# A helical minibinder against a Flavobacterium DinB superfamily protein

## The starting complex

The starting design was a 68-residue minibinder that laid two helices against a DinB superfamily protein from Flavobacterium. All structures and binding outcomes described here were computed, and none came from an experiment.

Target sequence: MTNLNTLLVQLENHIPNIEKTNSKISNSTIGWQIDHCLMVINGVIGQLAKSNPADFKPKWGFYKWLIFTTGSIPRGKVRAPKVVTPVEIASAEDLKSKLEFTKNNLKQFNELQATSFFNHPIFGNLNVKQSEKFLAIHTQHHLKIIEDILK

Starting binder: QSSFLELRLFILMEQFEEFSDAALVAYFRAEEEGEDSEEVQKRFEKVRDWFNEEMERLFRELIRRRRQ

Helix 1 supplied most of the interface. Its Asp21 hydrogen-bonded to target His36, His138 and His142, and its Phe28 lay on a largely nonpolar patch around target Met39 and Val40. Helix 2 reached the target loop from Asn119 to Ile122 and the aromatic pair Phe62 and Tyr63. Each variant was built on, and compared with, the best design up to that point, called the reference.

## The rim and the Met39 patch

Lysine in place of Glu18, together with methionine in place of Arg48, was expected to leave binding about as it was. Lys18 rested on target Ala80, which the glutamate had only grazed. Met48 kept the contact with target Ile122 and removed a positive charge near target Lys59, but relieving that possible repulsion brought no net gain in this pairing. Neither mutation was kept.

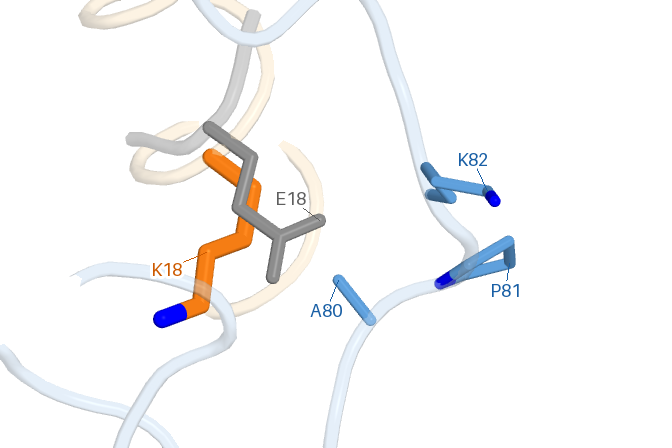
Lysine in place of Glu18 near target Ala80, Pro81 and Lys82, with the old side chain gray, the new one orange and target residues blue. Here and below, any dashes link polar atoms that lie close in one sampled model; only those that persist from model to model count as bonds in the text.

The variant with leucine in place of Phe28 performed better than the reference in the predictions and replaced it. Leucine retained target Met39, Val40 and Gly43 while giving up Val44 and Phe118. Nearby, binder Leu24 picked up Phe118, and binder Tyr27 moved its hydrogen bond from target Gln47 to Asn119. The smaller side chain may have let the helix settle more comfortably.

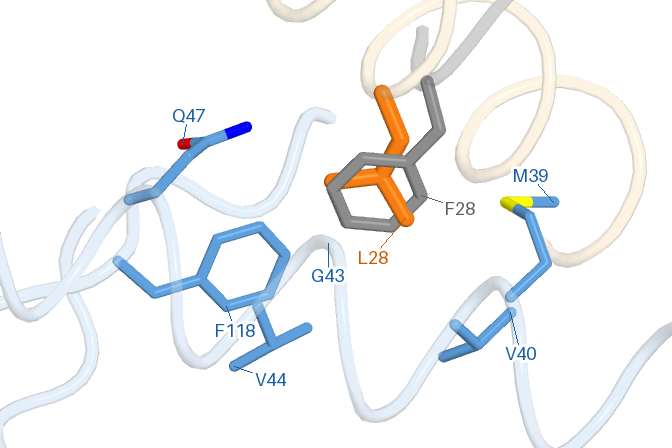
Leucine in place of Phe28, with target Met39, Val40, Gly43, Val44 and Phe118.

Once valine was introduced in place of Tyr27 and glutamate in place of Asn52, the design became a tighter predicted binder, and both were carried forward. Val27 stayed on target Pro121 but lost the tyrosine's hold on Asn119. Glu52 preserved the asparagine's hydrogen bonds to the backbone of target Phe62 and Tyr63 and added packing against Tyr63. A carboxylate suits exposed backbone amides at the start of a helix, although either mutation could have produced the gain.

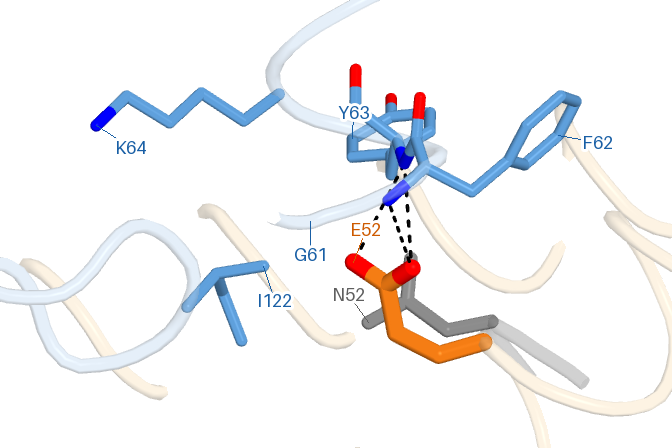
Glutamate in place of Asn52, with target Gly61, Phe62, Tyr63 and Lys64.

Our model estimated that glutamine in place of Arg29 made little difference to binding. The arginine had only brushed target Met39 and the glutamine found no lasting partner, as befits a peripheral position. The reference stood.

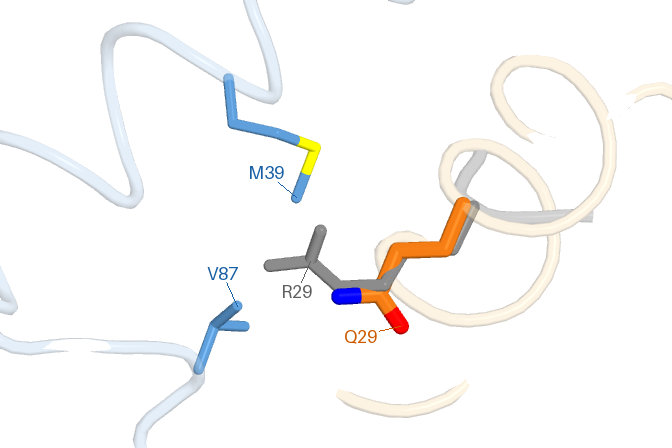
Glutamine in place of Arg29, with target Met39 and Val87.

## The Pro121 loop and the Phe62–Tyr63 pair

Predicted binding with phenylalanine in place of Gln41 and alanine in place of Glu52 was much weaker, and the variant was dropped. Phe41 traded hydrogen bonds to target Asn119 for packing along Asn119, His120 and Pro121. Ala52 still touched target Tyr63 and bonded to it through its own backbone, but the bond to Phe62 was gone. Both mutations removed polar contacts, so this variant alone could not separate their effects.

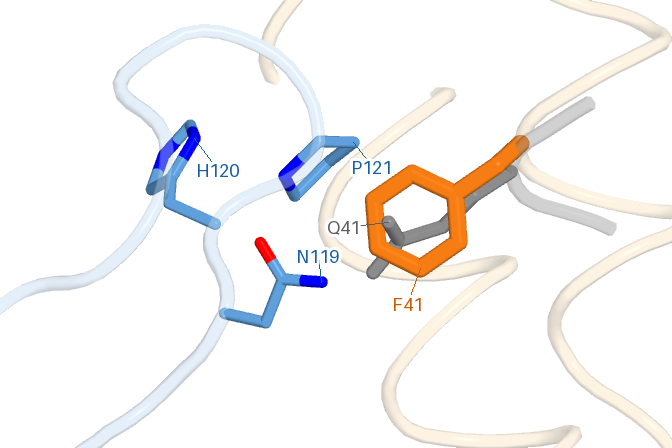
Phenylalanine in place of Gln41, with target Asn119, His120 and Pro121.

Leucine in place of Met13, glutamine in place of Glu31 and proline in place of Glu52 were together expected to weaken binding severely. The original residues had touched target Pro74, Gln47 and the Phe62–Tyr63 pair, respectively, but the variant could not be placed reliably on the target and was discarded. Proline was the likeliest cause, since it both removes the carboxylate and tends to disrupt a helix.

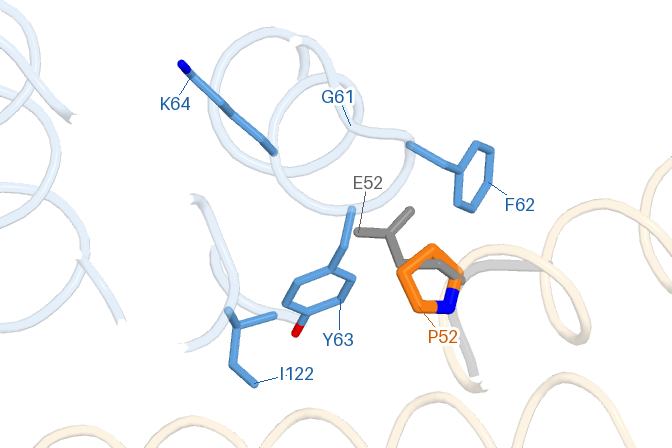
Proline in place of Glu52, with target Gly61, Phe62, Tyr63 and Lys64.

Against the target, the variant with leucine in place of Met13 and phenylalanine in place of Gln41 was predicted to outperform the reference, and it took over. Where methionine had touched only target Pro74, Leu13 also reached Tyr63 and Leu66. Phe41 again lay along target Asn119, His120 and Pro121. Both plausibly buried more nonpolar surface. Each had appeared in a much poorer variant that also lacked Glu52, which pointed to position 52 as the likely source of those losses.

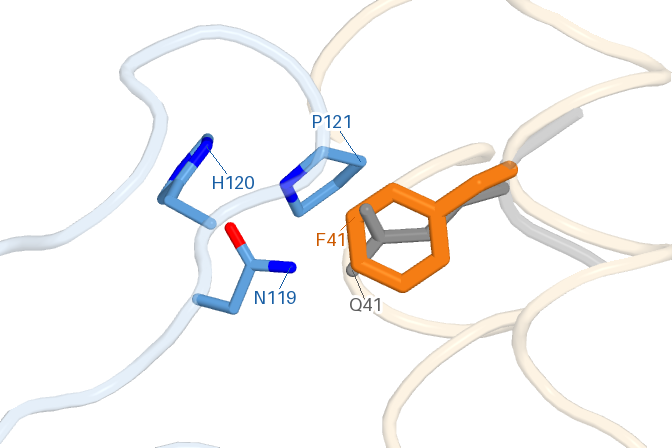
Phenylalanine in place of Gln41, beside the target loop of Asn119, His120 and Pro121.

With isoleucine in place of Glu18 and tyrosine in place of Arg48, the design became a far weaker binder in the model and was set aside. Position 18 remained marginal, just reaching target Ala80. Tyr48 kept target Ile122 but lost the hydrogen bond that arginine by now made to the Pro121 backbone. Since methionine had been tolerated at 48 in an earlier background, the bulky, rigid ring may have mattered more than the missing arginine. A cost from Ile18 could not be excluded.

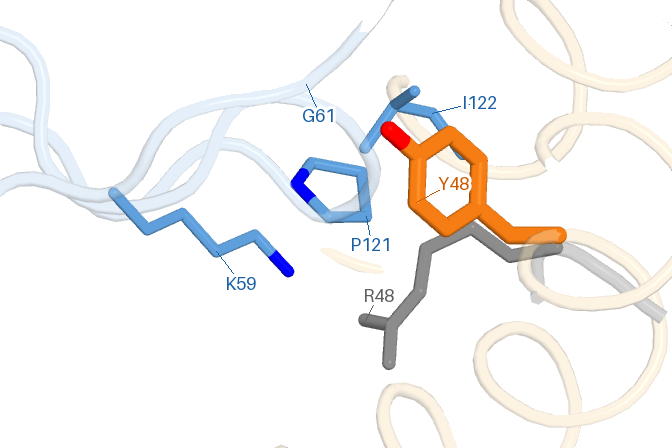
Tyrosine in place of Arg48, with target Lys59, Pro121 and Ile122.

Our model estimated that proline in place of Met55 sharply diminished binding, so methionine stayed. Proline still touched target Phe62 and Tyr63, but binder Arg48 and Glu52 lost their hydrogen bonds to the backbone of target Pro121 and Phe62, respectively. Proline cannot donate the backbone hydrogen bond a helix needs, and it probably distorted helix 2.

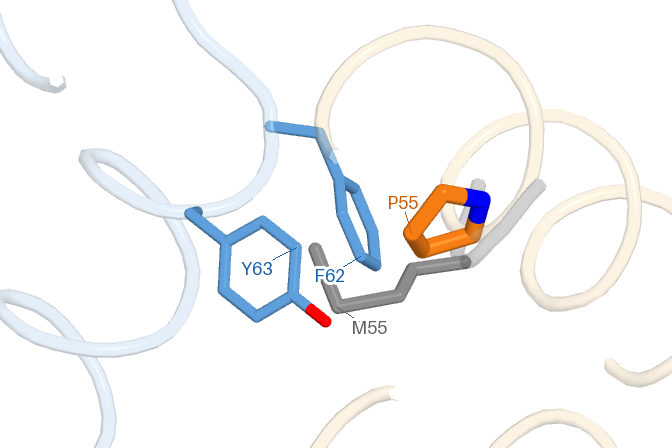
Proline in place of Met55, with target Phe62 and Tyr63.

Computed binding with valine in place of the binder's Ile63 was about the same. Neither side chain made sustained contact with the target, and isoleucine was retained.

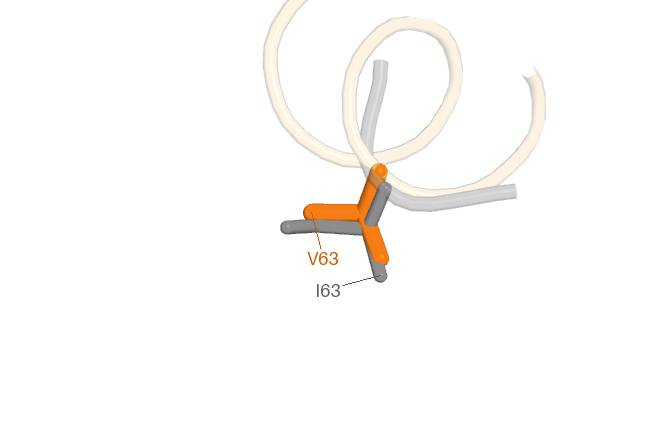
Valine in place of binder Ile63, with no target residue near enough to be drawn.

## Polar contacts along the interface

Aspartate in place of Glu14, combined with glutamine in place of Glu56, was expected to leave binding essentially unchanged. Glu14 had simply rested on target Gly76, whereas Asp14 also hydrogen-bonded to its backbone and formed a salt bridge with target Arg79. Binder Glu18 gained salt bridges to Arg79 and Lys82, and Gln56 added target Trp60 to its contact with Phe62. Ion pairs at a rim compete with water, which may be why they earned nothing. The reference was unchanged.

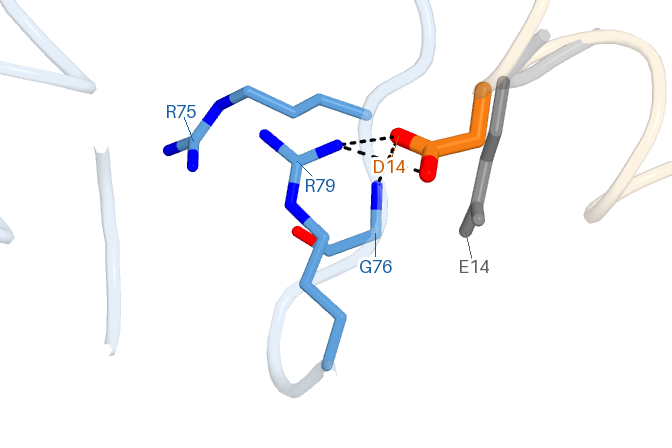
Aspartate in place of Glu14, with target Arg75, Gly76 and Arg79.

The variant with glutamate in place of Asp21 performed better in the predictions and became the reference. In this background aspartate had bonded only to target His36 and His138, while glutamate reached His142 as well. The extra methylene apparently helped the carboxylate span the histidine cluster.

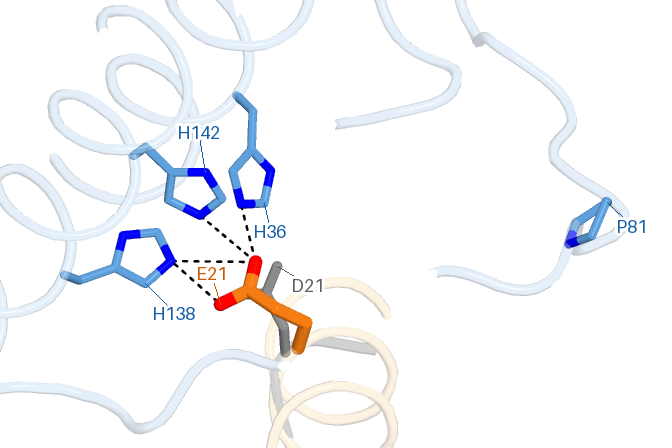
Glutamate in place of Asp21, with target His36, His138 and His142.

Once valine was introduced in place of Ala23 and lysine in place of Glu31, the design became a weaker predicted binder, and neither was kept. Both positions held their partners, target Pro121 and Gln47 respectively, though binder Phe41 lost target Asn119 and Glu56 lost Trp60. Lysine may have been repelled by target Lys50, or the branched valine may have crowded Pro121.

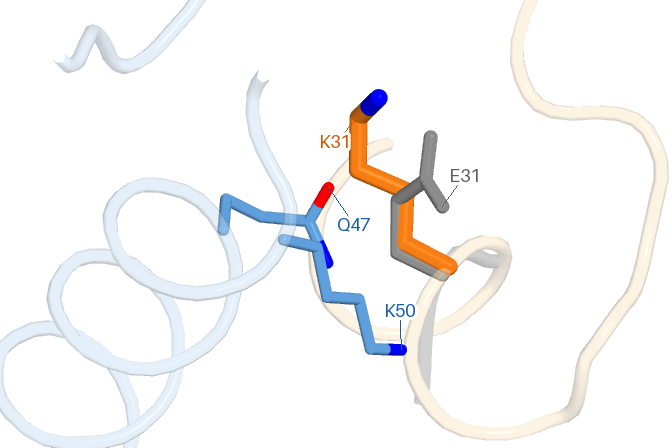
Lysine in place of Glu31, with target Gln47 and Lys50.

## Both ends of the helix 1 face

Our model estimated that phenylalanine in place of Leu9, methionine in place of Phe16 and asparagine in place of Glu31 together boosted binding. All three entered the reference. Phe9 reached target Phe62, where leucine had made no stable contact. Met16 covered target Tyr63 and Ile122 as the phenylalanine had, and Asn31 added a hydrogen bond to the existing contact with target Gln47. The aromatic pairing and the new bond were both plausible contributors, but neither was tested alone.

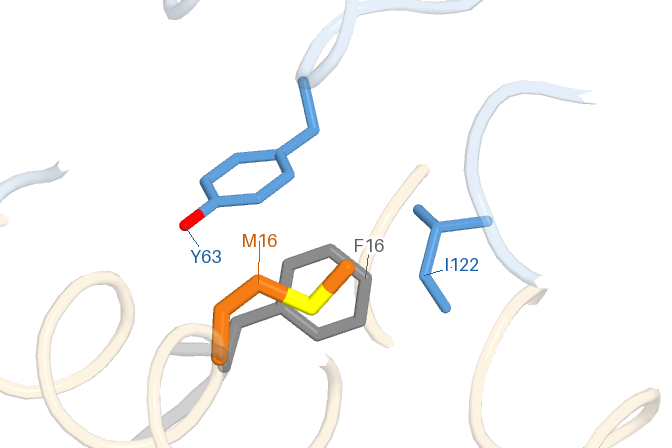
Methionine in place of Phe16, with target Tyr63 and Ile122.

Predicted binding with arginine in place of Ser20 and valine in place of Leu28 was far weaker, and the variant was abandoned. Serine had touched only target Ile122, while arginine also pressed against Tyr63 and Ile73, putting a large charged group in mostly nonpolar surroundings. Binder Glu17 lost its packing on target His141. Val28 scarcely reached target Met39 and Gly43 and lost Val40 and Phe118. Overfilling one site and underfilling the other could each have hurt.

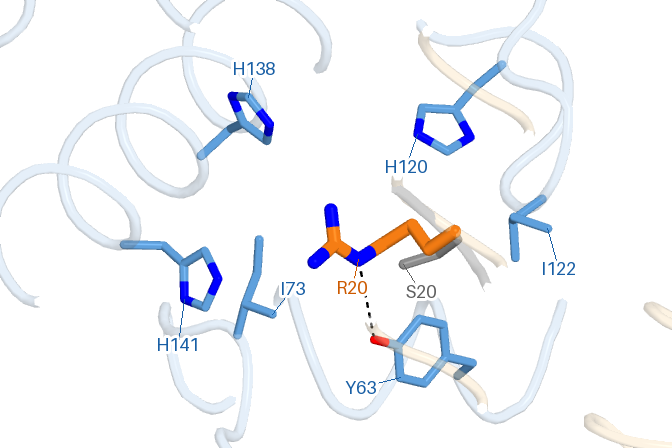
Arginine in place of Ser20, with target Tyr63, Ile73, Ile122 and His141.

## The histidine cluster and the Phe62 backbone

Aspartate in place of Glu21, with glutamine in place of Glu56, was expected to leave binding roughly as it was, so the reference stood. Asp21 kept target His36 and His138 but lost His142, while Gln56 touched target Trp60 and Phe62 just as glutamate had. Glutamate's earlier advantage at 21 therefore seemed to depend on the surrounding sequence, and the contacts did not show why.

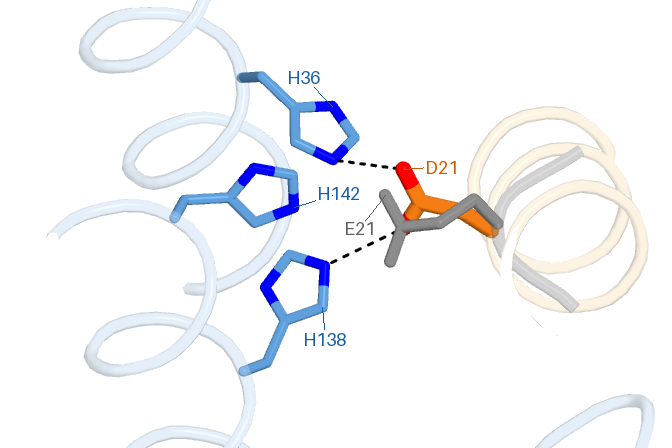
Aspartate in place of Glu21, with target His36, His138 and His142.

The variant with glutamine in place of Glu52 was predicted to perform worse than the reference and was not adopted. Glutamine kept the hydrogen bond to the backbone of target Phe62 but lost the one to Tyr63, along with packing on Gly61 and Phe62. Because the two side chains are nearly the same size, the loss suggested that the charged carboxylate, with two accepting oxygens, mattered here.

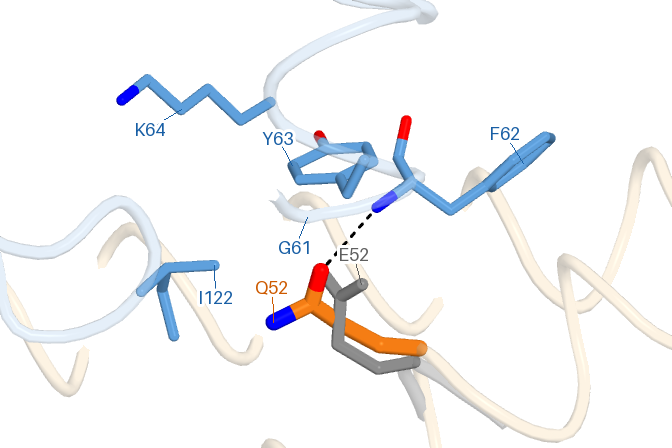
Glutamine in place of Glu52, with target Gly61, Phe62, Tyr63 and Lys64.

## The final complex

The best design overall was the reference that gained Phe9, Met16 and Asn31, having already acquired Leu13, Glu21, Val27, Leu28, Phe41 and Glu52. It was predicted to bind far better than the starting design, with a confidently modelled interface.

Final binder: QSSFLELRFFILLEQMEEFSEAALVAVLRANEEGEDSEEVFKRFEKVRDWFEEEMERLFRELIRRRRQ

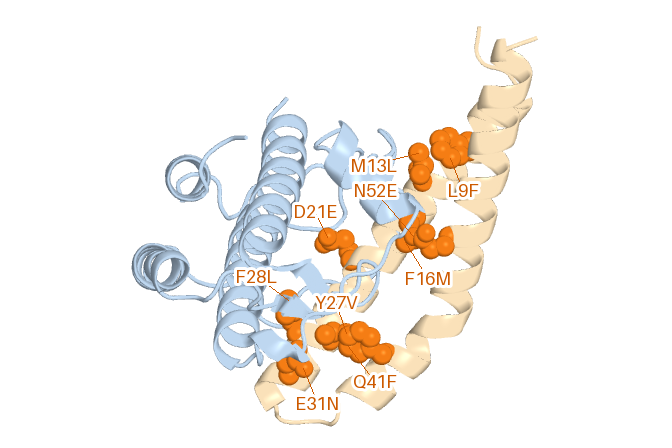
The final complex, with the target pale blue, the binder pale orange and side chains that differ from the start as orange spheres.

## What the target wants

The predictions favored two carboxylates on the binder: glutamate at 52, against the backbone of target Phe62 and Tyr63, and an acid at 21, facing the histidine cluster. Glutamate at 21 did at least as well as aspartate. Around these they favored nonpolar side chains of fitting size, most clearly leucine at 28 on the Met39 patch.

With support only from combined mutations, they also favored Phe9 on target Phe62, Leu13 and Met16 around target Tyr63, Val27 and Phe41 on the Pro121 loop, and Asn31 at target Gln47. Binder Glu17, Leu24 and Met55 held target His141, Phe134 and the aromatic pair in both the first and final designs.

The predictions argued against proline within helix 2 and against giving up the carboxylate at 52. Less certainly, they disfavored arginine at 20, valine at 23 or 28, lysine at 31 and tyrosine at 48. Extra salt bridges at the rim and mutations at the outlying binder positions 29 and 63 offered no predicted benefit.